# Shaping a nanobody against a Salinibacterium RbsD/FucU protein

A methionine offers its flexible, oily side chain from a helix of the RbsD/FucU domain-containing protein of Salinibacterium. With a second helix and nearby loops, it forms the site that this nanobody addresses. All structures and binding outcomes here come from computation, not measurement.

Target sequence: MISAPIIHPPILSALAAAGHKSTIMIADAHFAAATTAGRRATVAYLNFTEGTPLTSDVLATLMQMVPFERYTSMVTPDGFHSPVSAEVEALLGSDVPHDLLEREEFYDLIRGDDLILCIVTGDTRRFANVLVTVGVNTRSTVS

Starting nanobody: QVQLQESGGGLVQPGGSLRLSCAASGTDLSLNVVGWYRQAPGKERELVASINNFGRTYYAESVEGRFTISRDNVKNTLYLQMNSLKPEDTAMYYCRDWTRSSWGQGTQVTVSS

Folding the sequences together gives this model.
Amino acid sequence: MISAPIIHPPILSALAAAGHKSTIMIADAHFAAATTAGRRATVAYLNFTEGTPLTSDVLATLMQMVPFERYTSMVTPDGFHSPVSAEVEALLGSDVPHDLLEREEFYDLIRGDDLILCIVTGDTRRFANVLVTVGVNTRSTVS
Amino acid sequence: QVQLQESGGGLVQPGGSLRLSCAASGTDLSLNVVGWYRQAPGKERELVASINNFGRTYYAESVEGRFTISRDNVKNTLYLQMNSLKPEDTAMYYCRDWTRSSWGQGTQVTVSS
Repeated sequence: MISAPIIHPPILSALAAAGHKSTIMIADAHFAAATTAGRRATVAYLNFTEGTPLTSDVLATLMQMVPFERYTSMVTPDGFHSPVSAEVEALLGSDVPHDLLEREEFYDLIRGDDLILCIVTGDTRRFANVLVTVGVNTRSTVS
Repeated sequence: QVQLQESGGGLVQPGGSLRLSCAASGTDLSLNVVGWYRQAPGKERELVASINNFGRTYYAESVEGRFTISRDNVKNTLYLQMNSLKPEDTAMYYCRDWTRSSWGQGTQVTVSS
């Protein structure tokens, strides 16, 4: 067993291949990943039971491996104040660019060639999806 | 084994200041997403502030401008500087490490005249 925050072989393979501007979809349990994710994407199912893992759990673990420079969410009928949105902002930081897209534009990114990985979580909350964009490693510039 | 130890709580008058500390062992806070939650009696635990492994921060709207989160990587310690304290800031304050799914035991902050 490797000594790393992530030991899932398909996820590790996709992360090792990720470059600047590659995208990763972290999907709630309702999302139809099998029929929506682009042809280049690895689809990884972590949804063993309801409520586990949460989108935020997966994001926090990915952040140990990969820097993210921006994130994208879909516009919701009730606006962007869902608890999942607050969780994602707390993890990535308030100054990380956040794009809100209409449903079709959001799905176009998921279908697109930049998507390298789609992780299906057990998160059953509505609109618990986030698309994260791989940045460059700048940890040494934090002071 | 991850251990998070909060300190620095206490009784303070409105408008006063406190600095909370969370000393960590068994984990390197500089590699993790870490933060502070609070829970007032009869209420759900709420996120107050966080700092991620790239140094980016988040603050709840109710505390923005008054509270400052910081991390000392040499001492492996997370801080919350709380200024201009209000009675509604009264709560048990908890340190959390999201990356390790770990909680501290809490430190009580009471803002009362």

Residues are numbered sequentially along each chain, without an antibody scheme. Every substitution is made in the nanobody, on the best design so far, called the parent.

## 1. What does N52->K + Y58->R do in CDR2?

Predicted binding is greatly reduced. In the parent, N52 rests on target M63 and hydrogen-bonds to the backbone of L91 and L92, while Y58 lies against target E89 and A90. The variant has no reliable pose; two long cations may fit these places poorly.

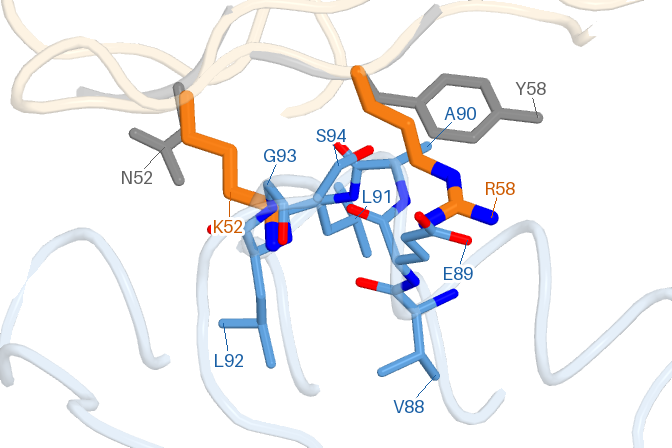
N52->K + Y58->R overlaid on the parent's pose near target E89, A90, L91 and L92, with old side chains gray, new ones orange and target residues blue. Here and below, any dashes link polar atoms that lie close in one sampled model; the text follows the consensus of the predictions, so the two can differ.

## 2. How does S30->D + N53->Y fare?

It sharply reduces predicted binding. S30 in CDR1 only grazes target R139, but N53 in CDR2 hydrogen-bonds to the backbone of target M63. A bulky tyrosine might forfeit that bond, though no dependable pose confirms this.

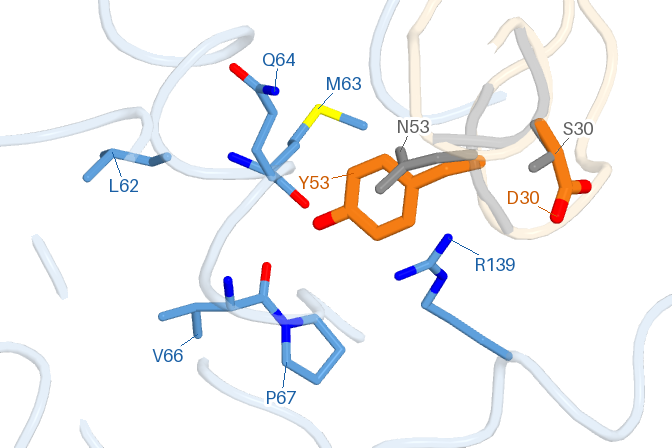
S30->D + N53->Y overlaid on the parent's pose near target M63, Q64 and R139.

## 3. What follows from S30->E + Y58->T?

Predicted binding is much reduced, and the nanobody's placement becomes uncertain. Threonine probably cannot cover target E89 and A90 as the tyrosine ring does, although the new charge in CDR1 may also contribute.

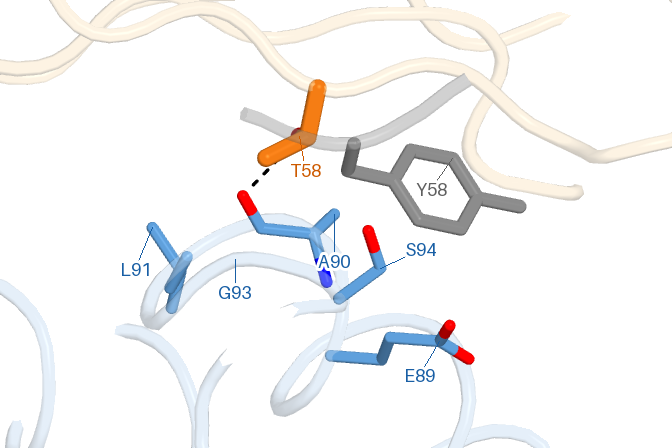
Y58->T beside target E89 and A90.

## 4. How does CDR2 respond to S50->G + N52->D?

The pair strongly reduces predicted binding and leaves no trustworthy pose. Glycine removes the hydroxyl with which S50 can bond to the backbone of target A90. Aspartate keeps asparagine's shape but lacks its ability to donate hydrogen bonds to backbone carbonyls.

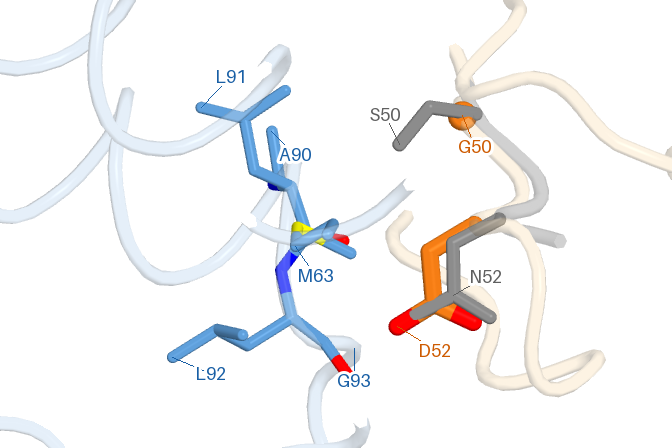
S50->G + N52->D overlaid on the parent's pose near target M63, A90, L91 and L92.

## 5. What about N52->D + T99->S?

Predicted binding is reduced, though less severely. The pose is unresolved, but aspartate presumably faces the same difficulty. In CDR3, serine also lacks the methyl group that may help T99 sit against target Q64.

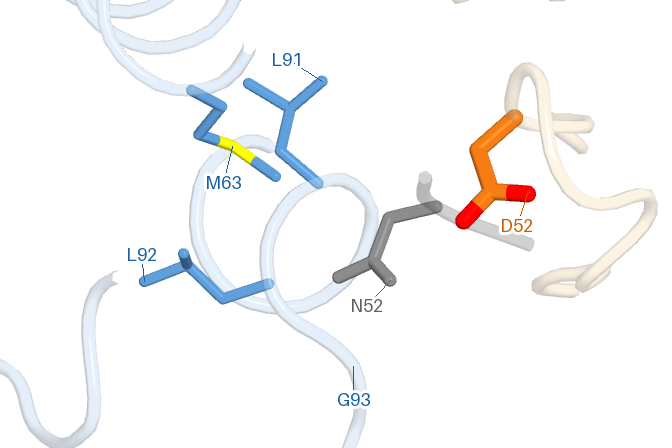
N52->D beside target M63, L91 and L92.

## 6. Where does S30->T + N52->L lead?

It leads to a large reduction in predicted binding, without a settled pose. Leucine could suit the oily target M63, yet its side chain cannot hydrogen-bond to target L91 or L92. That seems a likelier cause than the mild change at position 30.

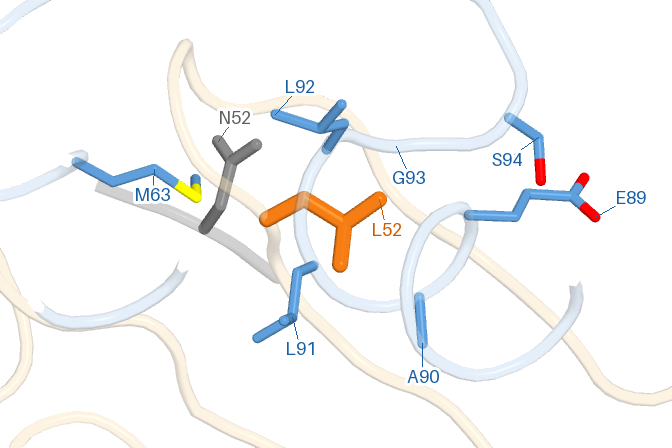
N52->L overlaid on the parent's pose near target M63, L91 and L92.

## 7. What happens with S50->Y + W98->Y?

Predicted binding is heavily reduced. Tyrosine may crowd the spot where S50 bonds to target A90, and in CDR3 it offers target L91 a smaller ring than W98 does. No convincing pose emerges to distinguish these explanations.

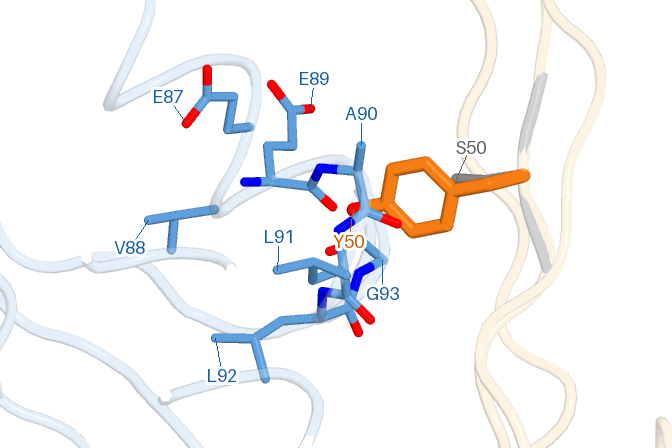
S50->Y overlaid on the parent's pose near target E89, A90 and L91.

## 8. What is the effect of L31->I in CDR1?

This substitution alone greatly reduces predicted binding, leaving the pose in doubt. L31 merely brushes target Q64 and R139, so its contacts do not explain the loss.

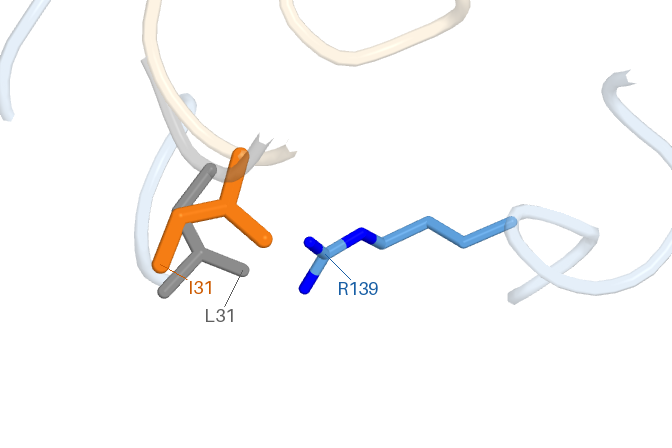
L31->I overlaid on the parent's pose near target R139.

## 9. How does T99->Q in CDR3 fare?

Predicted binding is greatly improved, and this design becomes the parent. Glutamine only skims target Q64, where threonine sits snugly. However, the neighbouring W98 gains contacts with target S56, A60 and E87, suggesting that the benefit comes from letting the tryptophan settle against both helices.

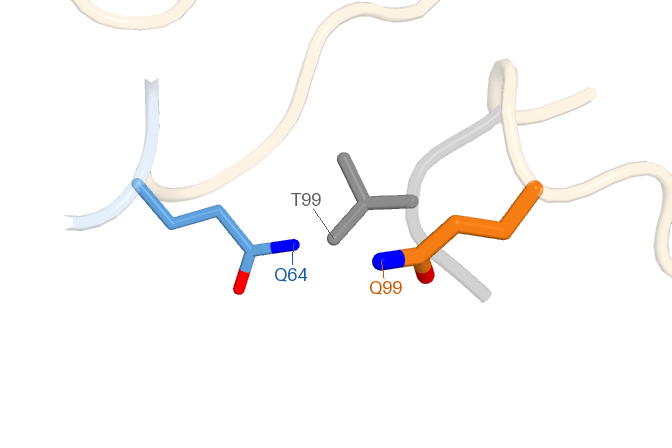
T99->Q beside target Q64, with the earlier nanobody overlaid on the variant's pose.

## 10. What does S50->R do?

It reduces predicted binding steeply. A small serine bonded to the backbone of target A90 gives way to a long, charged side chain. Arginine may be hard to accommodate in this parent, but the pose is too uncertain to show why.

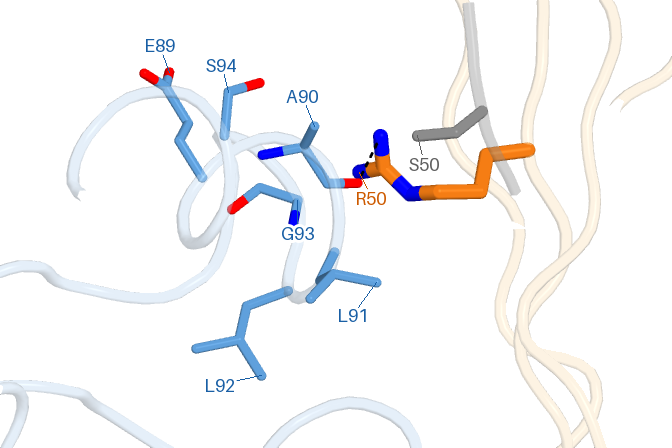
S50->R beside target E89, A90 and L91.

## 11. What comes of Y58->K + W98->M?

Predicted binding is much reduced, with no dependable pose. In the parent, Y58 covers target E89 and A90, and W98 spans target S56, A60, E87, A90 and L91. Flexible chains probably replace these broad rings poorly.

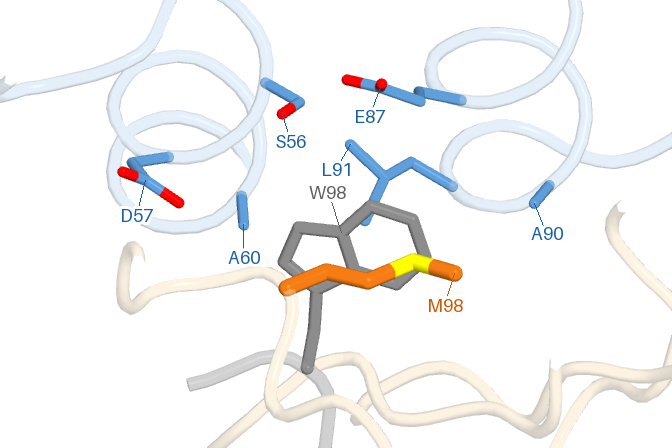
W98->M among target S56, A60, E87 and L91.

## 12. How does T57->H + W98->P turn out?

The reduction in predicted binding is large, and the pose is unresolved. T57 in CDR2 bonds to target S94 backbone to backbone, which histidine could in principle preserve. Proline is the stronger suspect, since it removes the indole ring and constrains CDR3.

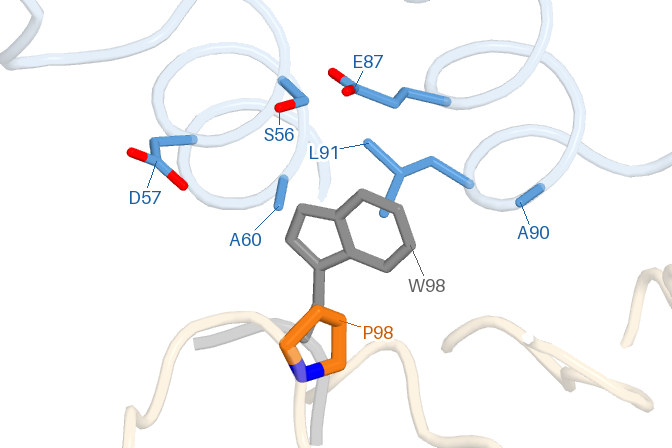
W98->P among target S56, A60, E87 and L91.

## 13. What does W98->M do on its own?

Predicted binding is again greatly reduced, so this substitution is damaging even without Y58->K. The variant cannot be placed reliably. Hydrophobicity alone appears insufficient, and reaching from target A60 to L91 probably takes tryptophan's wide, rigid surface.

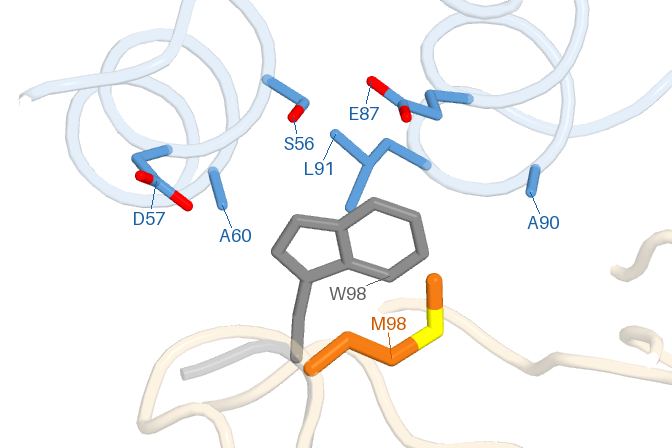
W98->M beside target S56, D57, A60 and L91.

## 14. Where does V33->I + Q99->F lead?

The pair improves predicted binding and is carried forward. I33 in CDR1 keeps valine's contacts with target M63 and L91 and adds A60. F99 lies against target A60, T61 and Q64, where glutamine only skims Q64. The added hydrophobic coverage apparently outweighs W98 losing target E87 and A90, though neither substitution can be credited alone.

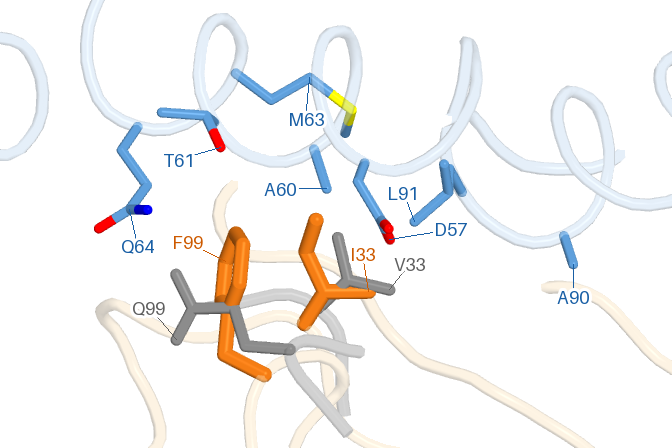
V33->I + Q99->F beside target A60, T61, M63, Q64 and L91.

## 15. What about T57->Q + Y58->V?

Predicted binding is sharply reduced, and no firm pose remains. Glutamine could retain the backbone bond to target S94, but valine probably covers target E89 and A90 less well than tyrosine. Their separate effects are unknown.

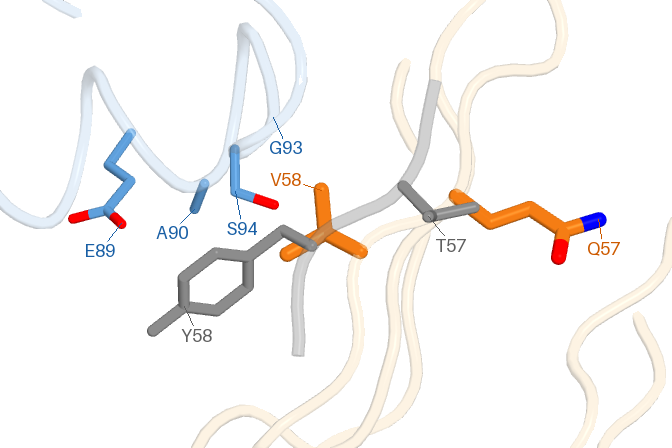
T57->Q + Y58->V beside target E89, A90, G93 and S94.

## 16. How does CDR3 respond to W98->Y + F99->S?

Together they greatly reduce predicted binding. Y98 still meets target A60 and L91, but loses the contact with target S56 and the hydrogen bond to target D57 that W98 makes in this parent. S99 gives up target A60 and T61 and hardly reaches Q64. The smaller side chains seem to leave too much of this helix uncovered.

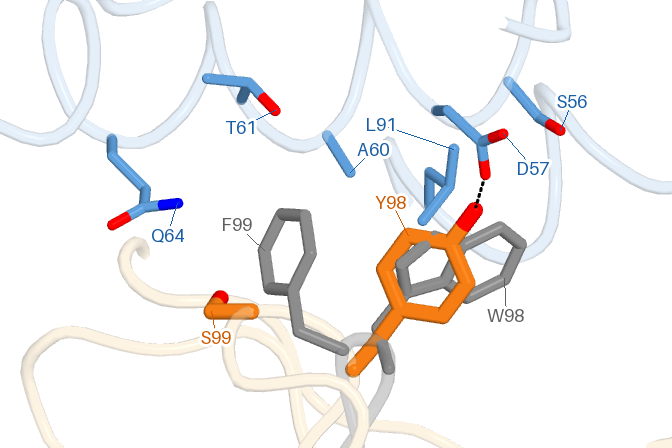
W98->Y + F99->S beside target S56, D57, A60, T61, Q64 and L91.

## 17. What happens with I33->L + N52->D?

Predicted binding is strongly reduced, without a credible pose. Leucine's different branching may disturb the fit of position 33 against target A60, M63 and L91. Aspartate again removes a likely hydrogen-bond donor to target L91 and L92.

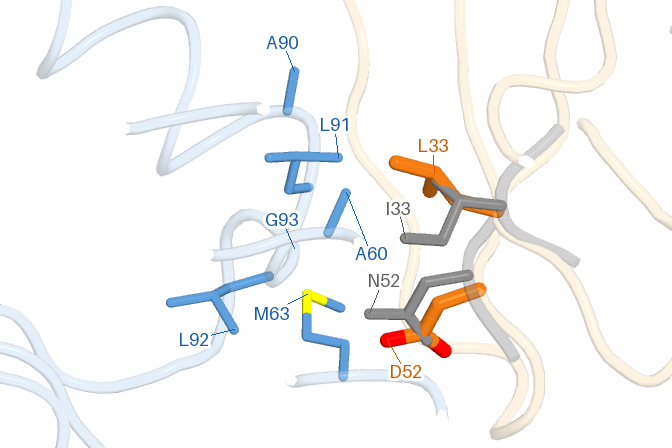
I33->L + N52->D overlaid on the parent's pose near target A60, M63, L91 and L92.

## 18. What follows from S50->R + G55->D?

Predicted binding is improved, and both substitutions are kept. R50 bonds to the backbone of target A90 as serine does, D55 in CDR2 makes no lasting target contact, and W98 gains packing against target D57. These contacts do not explain why arginine fares differently than in design 10. Aspartate may balance its charge, but the parent also differs at positions 33 and 99.

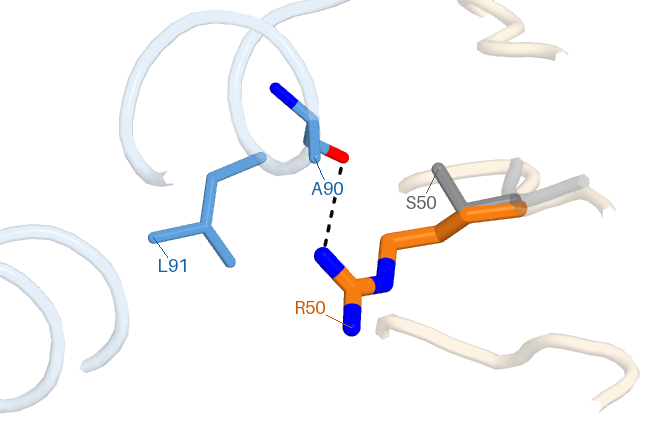
S50->R beside target A90 and L91.

## Which design comes out best?

Design 18 does, carrying V33->I + S50->R + G55->D + T99->F relative to the start. Its predicted binding is greatly improved over the starting nanobody, and its interface is modelled with confidence.

Final nanobody: QVQLQESGGGLVQPGGSLRLSCAASGTDLSLNIVGWYRQAPGKERELVARINNFDRTYYAESVEGRFTISRDNVKNTLYLQMNSLKPEDTAMYYCRDWFRSSWGQGTQVTVSS

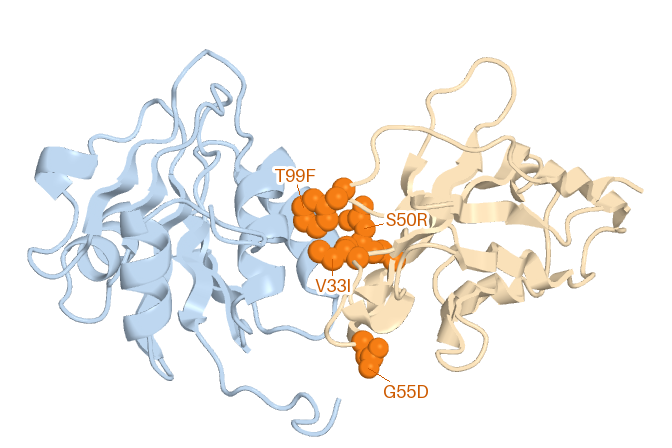
The whole final complex, with the target pale blue, the nanobody pale orange and side chains that differ from the start as orange spheres.

## What does this target want from a binder?

The predictions favor broad hydrophobic coverage of the target helix from S56 to Q64 and of nearby L91. Nanobody W98 has the most direct support, and I33 and F99 are favored as a pair.

In CDR2, they favor hydrogen bonds to the target backbone: nanobody N52 to L91 and L92, N53 to M63, T57 to S94, and position 50 to A90. Serine serves at 50, while arginine is favored only in the design that also has D55, I33 and F99. Nanobody Y58 supplies a ring against target E89 and A90. Nanobody F54 rests on target P67 and R139, and nanobody R56 forms a salt bridge with target D95, though neither is varied.

The predictions argue against shrinking W98 or exchanging L31 for isoleucine. They also disfavor every design that replaces nanobody N52, N53, T57 or Y58, although that evidence comes entirely from paired substitutions.